Target, YdhG-like domain-containing protein: MKKSNDEKVQYFLDEIKIKNEGQFKILQKLRELVFKAHPKTIERIMYGGIMFSLSEDFGGIFLSKNHISFEFGKGFLLKDTKKLLEGTGKFRRHLKLFSIEDIKNKDVDFYIKQIG

Starting nanobody, numbered sequentially along the chain rather than by an antibody scheme: AVQLQASGGGFVQPGGSLRLSCAASGFTKGLAVYGWFRQAPGKEREFVSAISLLGVFTYYADSVKGRFTISRDNSKNTVYLQMNSLRAEDTATYYCAARDYYGFTSLSAKDFDYWGQGTQVTVSS

All structures and binding outcomes described here were computed by a predictive model, not measured.

The first round made the substitution Y59H in the binder's CDR2, where the tyrosine had hydrogen-bonded to the backbone of target G48. Against the starting design, predicted binding was a tie. The histidine kept no steady contact with the target, which suggested that the hydrogen bond was worth little. The starting design remained the current lead.

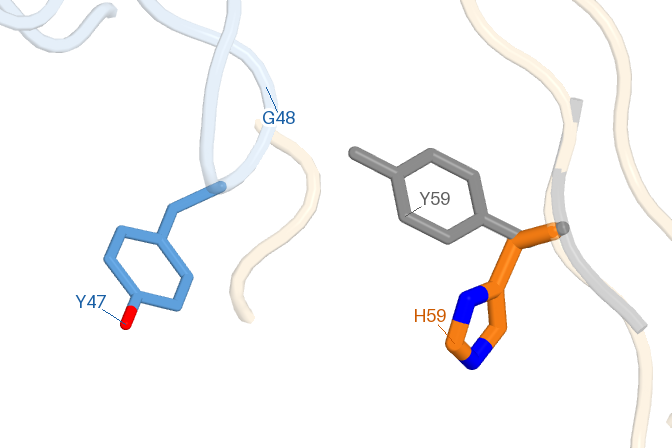
Y59H beside target Y47 and G48, with the old side chain in gray, the new one in orange and the target's residues in blue. In every panel, a dashed line is a polar contact in that particular model; some don't hold up in repeat predictions, and the text doesn't count them.

Round two combined S52R in CDR2 with D100I and Y102D in CDR3. Binder S52 and Y102 had hydrogen-bonded to target E15, Y102 had also rested against target I16, K19 and L63, and binder D100 had formed a salt bridge with that lysine. According to the model, the set likely diminished binding. No reliable pose emerged. Losing the salt bridge and bringing a carboxylate near E15 were both plausible costs, but they could not be separated.

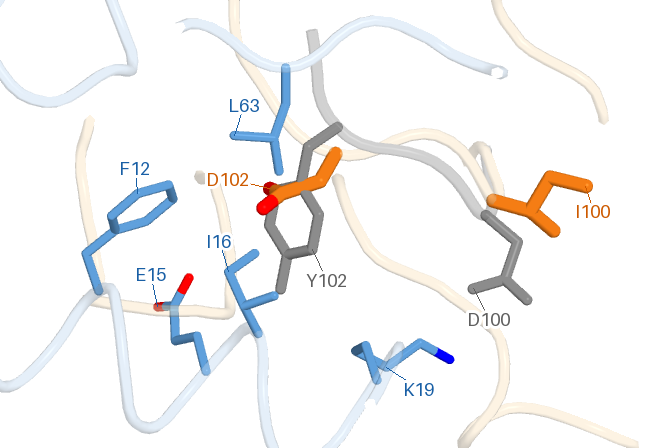
Y102D and D100I laid onto the earlier pose, near target E15, I16, K19 and L63.

Round three brought together L54I, Y101N and Y102F. Binder L54 had met target E15 through packing and a backbone hydrogen bond, Y101 had lain against target K65, and Y102 had hydrogen-bonded to E15. With these substitutions in place, the binder was predicted to hold the target more loosely. Its placement was uncertain, and although Y101N was the least conservative change, none could be singled out.

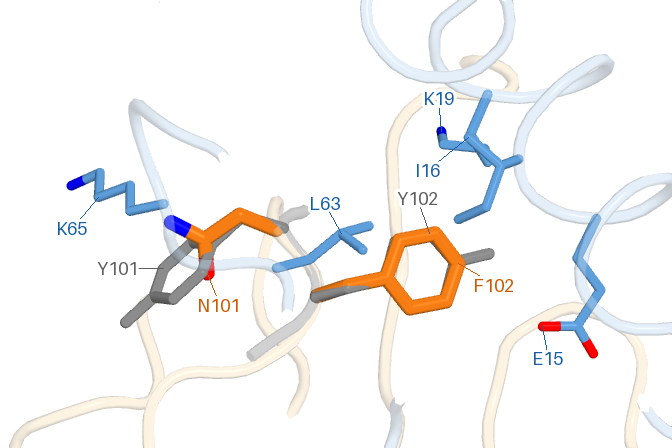
Y102F and Y101N superimposed on the earlier pose, with target E15, I16, K19, L63 and K65.

In round four, Y59D replaced the binder tyrosine that reached the backbone of target G48. The computed comparison favored the current lead. The variant had no dependable pose. Since histidine had given up the same hydrogen bond without penalty, the trouble probably lay with aspartate itself, whose charge is costly to desolvate and poorly matched to backbone carbonyls.

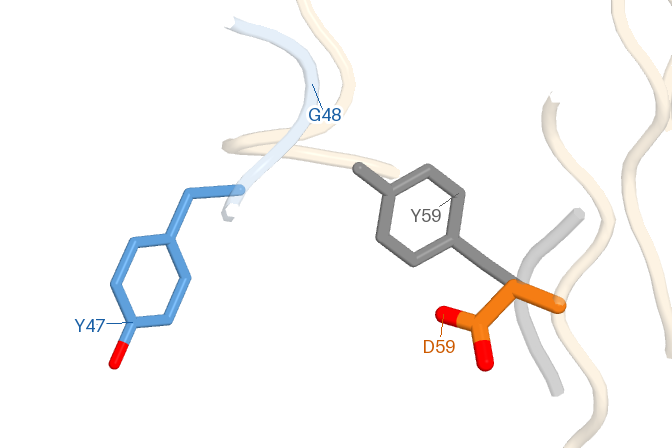
Y59D beside target Y47 and G48.

Round five tested F104N in CDR3, where the phenylalanine had packed against target G48. The model indicated that this likely weakened binding, and it could not place the variant with confidence. Glycine leaves the backbone exposed to a flat ring, and a small polar amide would presumably cover that surface poorly.

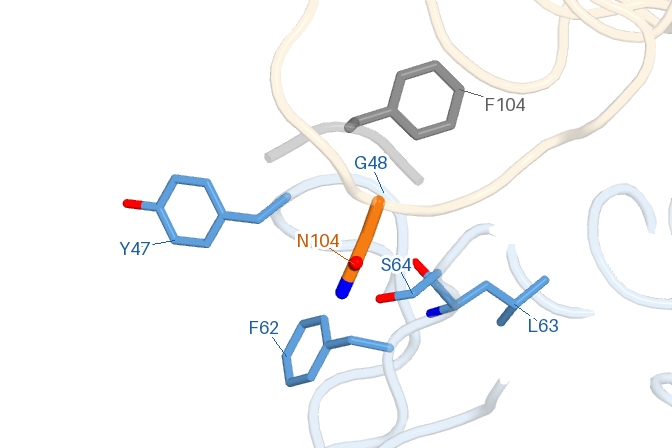
F104N laid onto the earlier pose, among target Y47, G48, F62, L63 and S64.

Round six exchanged the same ring over target G48 for an aliphatic side chain, F104L. The resulting binder was expected to bind less tightly. Its contacts could not be established, but taken with the asparagine result, this implied that hydrophobicity alone was insufficient and that the ring's size or flatness mattered.

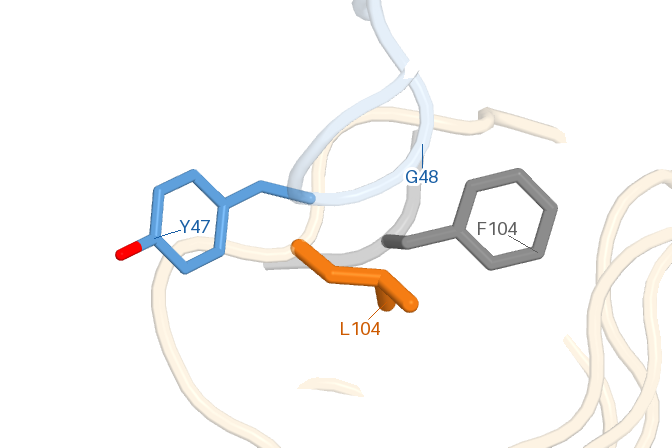
F104L next to target Y47 and G48.

Round seven joined A32D in CDR1 to L54R and F57T in CDR2. The alanine had grazed target K19, the leucine had engaged target E15, and the phenylalanine had covered target F12, I45 and G48. In predicted binding, the current lead won by a wide margin. No trustworthy pose was obtained. Stripping an aromatic ring from a hydrophobic patch was one likely cost, and placing opposite charges near K19 and E15 evidently did not rescue the combination.

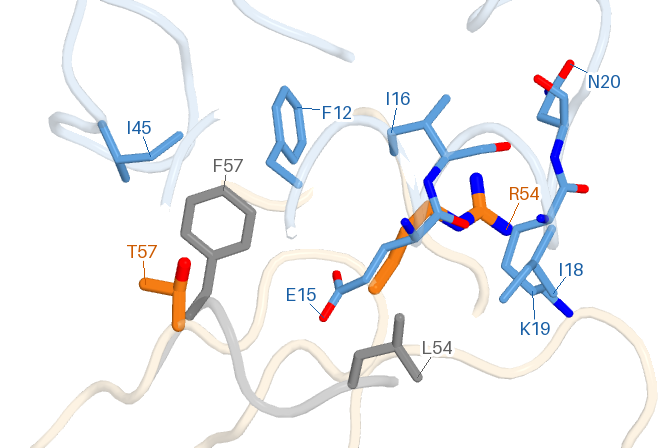
L54R and F57T overlaid on the earlier pose, near target F12, E15, I18, K19 and I45.

In round eight, K29Y altered a CDR1 lysine that had only brushed target I18 and K19. By the model's account, binding likely declined. The variant's position was unresolved, and the lysine's faint contacts did not explain the result.

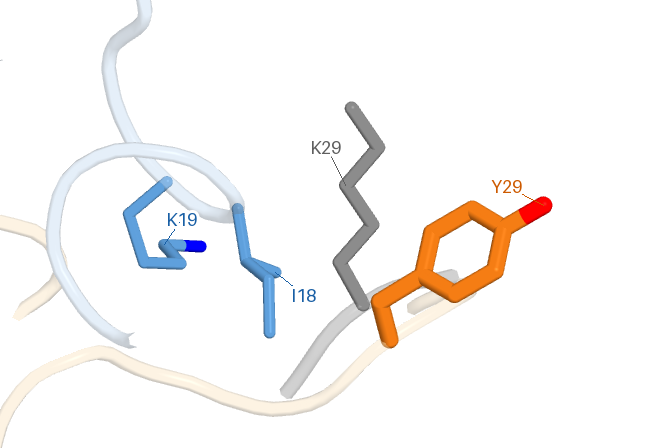
K29Y laid onto the earlier pose, beside target I18 and K19.

Round nine examined L54H alone, at the binder residue whose backbone hydrogen-bonded to target E15 while it packed against the same glutamate. Once histidine was installed, the modelled binding was looser. No firm pose resulted. Histidine retains the backbone groups needed for that bond, so the loss more likely reflected the side chain's shape or polarity.

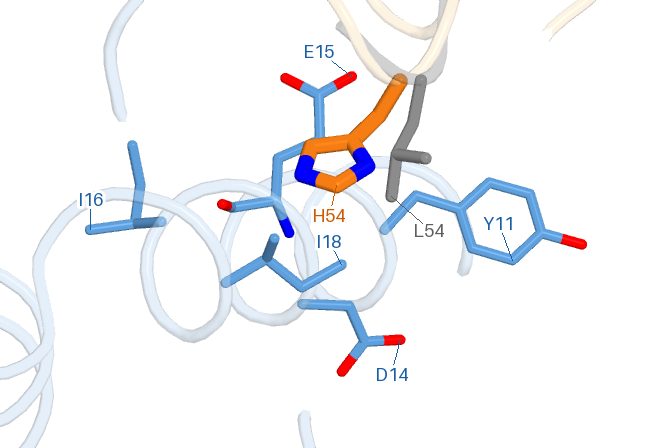
L54H superimposed on the earlier pose, with target Y11, D14, E15 and I18.

Round ten made the substitution V56G, where the CDR2 valine had nestled against Y11, F12 and E15 on a target helix. The predicted advantage went to the current lead. The variant could not be placed reliably. Glycine removes the packing side chain and makes a loop more flexible, and either effect could have been responsible.

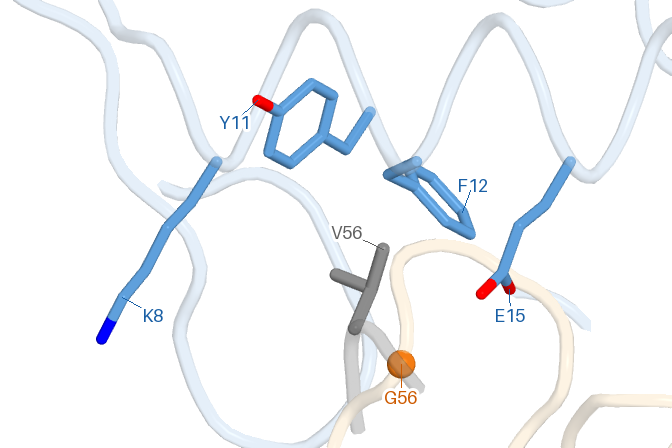
V56G laid onto the earlier pose, near target K8, Y11, F12 and E15.

Round eleven introduced Y101E at the CDR3 tyrosine that had leaned on target K65. The calculation suggested that this likely reduced binding, and it gave no credible pose. Although glutamate can pair with lysine, an exposed salt bridge often yields little, and a ring lying along the lysine's hydrocarbon stem was probably worth more.

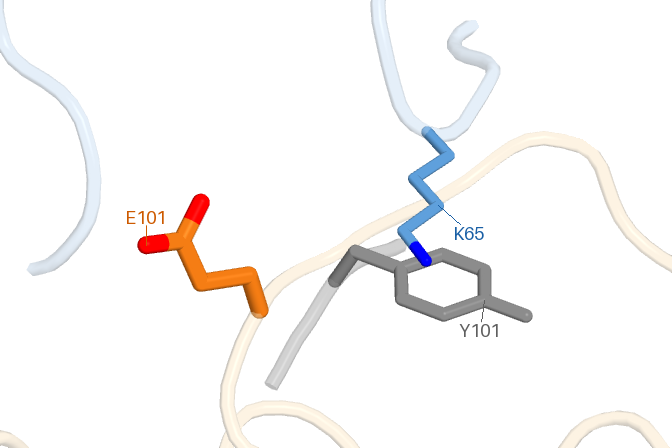
Y101E overlaid on the earlier pose, beside target K65.

Round twelve combined V56R, Y102E and F104V. The valine had touched target Y11, F12 and E15, the tyrosine target E15, I16, K19 and L63, and the phenylalanine target G48. Carrying all three, the binder was predicted to bind far more loosely. The new contacts were indeterminate. Putting charges into two packing positions while shrinking a third plausibly disrupted both CDR2 and CDR3, though each substitution's share was unknown.

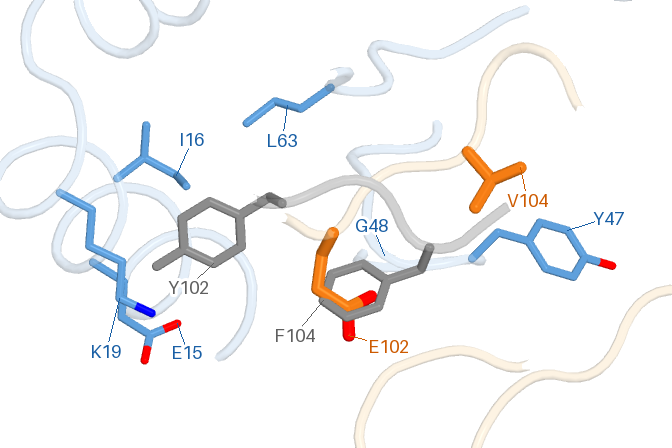
Y102E and F104V with target E15, I16, K19, Y47, G48 and L63.

Round thirteen changed CDR2 through L53W, G55A and F57S. Binder L53 had packed against target K19, the backbone of G55 had hydrogen-bonded to target E15, and F57 had covered target F12, I45 and G48. The computed comparison went heavily to the current lead, with no settled pose for the variant. As in round seven, a large loss accompanied a small polar residue at binder position 57, although crowding by the tryptophan or alanine could also have contributed.

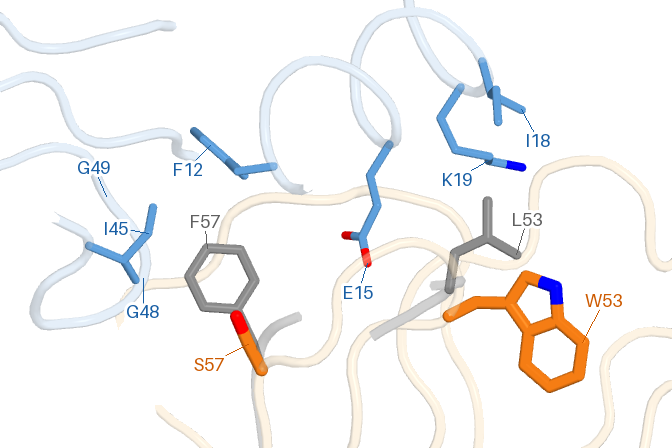
F57S and L53W laid onto the earlier pose, near target F12, I18, K19, I45 and G48.

In round fourteen, L54V, F57M and Y59L replaced binder residues that had contacted, respectively, target E15, the patch around target F12 and I45, and the backbone of target G48. The model judged that the set likely impaired binding. It offered no dependable geometry. All three replacements were nonpolar, which hinted that this surface called for particular shapes as well as hydrophobic character.

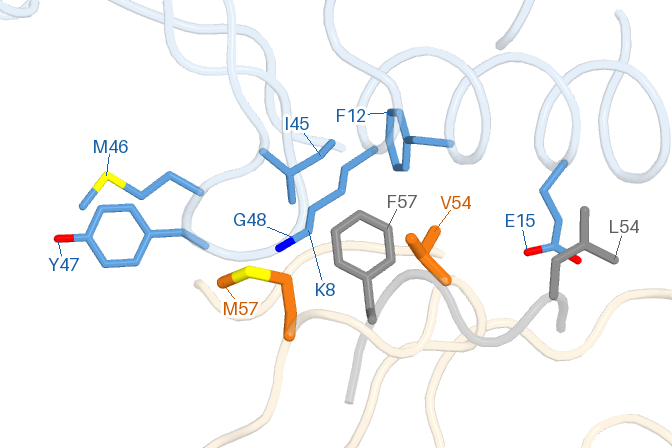
F57M and L54V among target K8, F12, E15, I45 and G48.

Round fifteen tested S52H, at the binder serine that had hydrogen-bonded to target E15. With histidine there, the binder's predicted hold on the target loosened. The pose was again uncertain. In the current lead, E15 also met the backbone of binder L54 and G55, so there was probably little room for histidine, or for the arginine tried in round two.

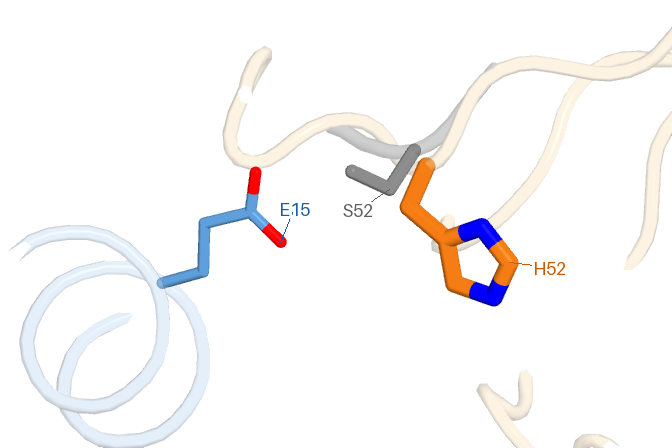
S52H superimposed on the earlier pose, beside target E15.

Round sixteen made the substitution L31P in CDR1, where the leucine had only skimmed target K19. In predicted binding, the advantage went to the variant, which became the current lead. Proline touched K19 just as lightly, but other binder residues gained contacts: the backbone of T28 hydrogen-bonded to K19, A32 packed against it, and L53 reached target I18. The benefit therefore seemed indirect, perhaps because removing the bulky leucine let the loop settle closer to the helix.

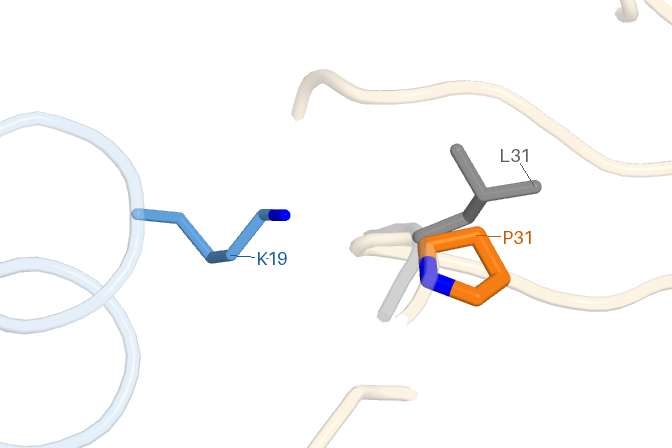
L31P beside target K19.

Round seventeen applied P31A, Y59F and Y102T to this lead. There, binder P31 had grazed target K19, Y59 had only brushed target Y47 and G48, and Y102 had packed against target E15, I16, K19 and L63 without its earlier hydrogen bond. According to the model, the set likely enhanced binding, and all three substitutions were carried forward. Neither A31 nor F59 made a steady contact, while T102 packed against target F12 and I16. Binder F57 gained contacts with target K8, Y11 and E15, whereas binder G55 and V56 lost backbone hydrogen bonds to E15, and V56 stopped packing against it. The smaller residue at position 102 may have let the binder reseat and use F57 more fully, but no substitution was tested in isolation.

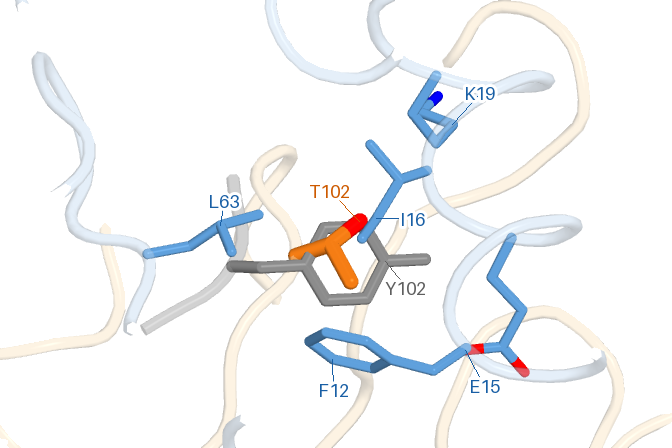
Y102T with target F12, E15, I16, K19 and L63.

Round eighteen introduced G103R in CDR3, where the glycine had lightly touched target F12, G48 and L63. With arginine in place, the binder was predicted to bind more loosely, and the current lead was kept. R103 packed against target F62 and S64, hydrogen-bonded to S64, paired backbone to backbone with L63 and formed a salt bridge with target E71. Binder T102 gained a hydrogen bond to the backbone of target G48, and binder F104 gained packing and a backbone hydrogen bond with target Y47. However, binder A32, T102 and F104 lost their packing against target K19, I16 and F12, respectively. The new, largely polar contacts apparently did not repay that withdrawal from the helix.

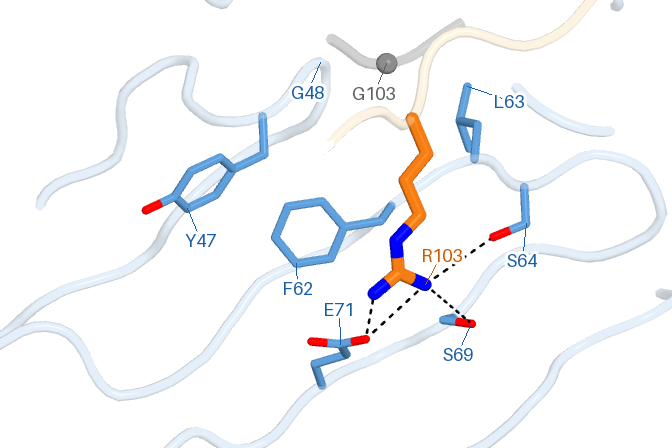
G103R with the old binder laid onto the new pose, near target Y47, G48, F62, L63, S64 and E71.

The best design overall came from round seventeen and differed from the start by L31A, Y59F and Y102T. Its predicted binding was far better than that of the starting design, although the interface was modelled with only moderate confidence.

Its sequence was: AVQLQASGGGFVQPGGSLRLSCAASGFTKGAAVYGWFRQAPGKEREFVSAISLLGVFTFYADSVKGRFTISRDNSKNTVYLQMNSLRAEDTATYYCAARDYTGFTSLSAKDFDYWGQGTQVTVSS

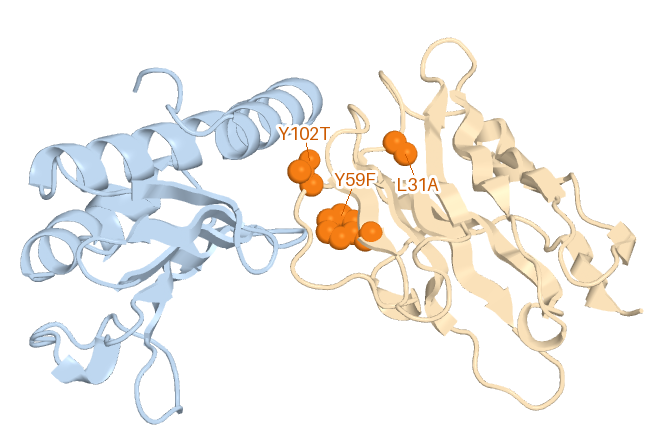
The whole final complex, with the target in pale blue, the binder in pale orange and the side chains that differ from the start as orange spheres.

The predictions favored a binder seated closely on the target's helical face from K8 to K19. Target E15 was best met by a small hydrogen-bonding residue, binder S52, together with the backbone and side chain of L54. Target K19 was held by the binder's acidic D100, the backbones of T28 and G30, and packing from A32 and L53. The hydrophobic surface of target Y11, F12 and I45 suited an aromatic ring at binder position 57, with valine beside it at 56. Along the neighboring target loops, the model preferred rings at binder positions 104 and 101, against G48 and K65 respectively. Binder T105 added packing against target G48 and F62, and binder D113 formed a salt bridge with K65.

The better-ranked designs had a compact residue at binder position 31, and the best had threonine at 102, though its benefit was seen only in combination. Position 59 tolerated rings that made no steady contact, but not aspartate. The predictions argued against bulk at 52, tyrosine at 29, histidine at 54, and smaller or charged replacements at 56, 57, 101 and 104, with the evidence for 57 coming only from combined substitutions. They also disfavored arginine at 103, where new contacts came at the expense of packing against the helix.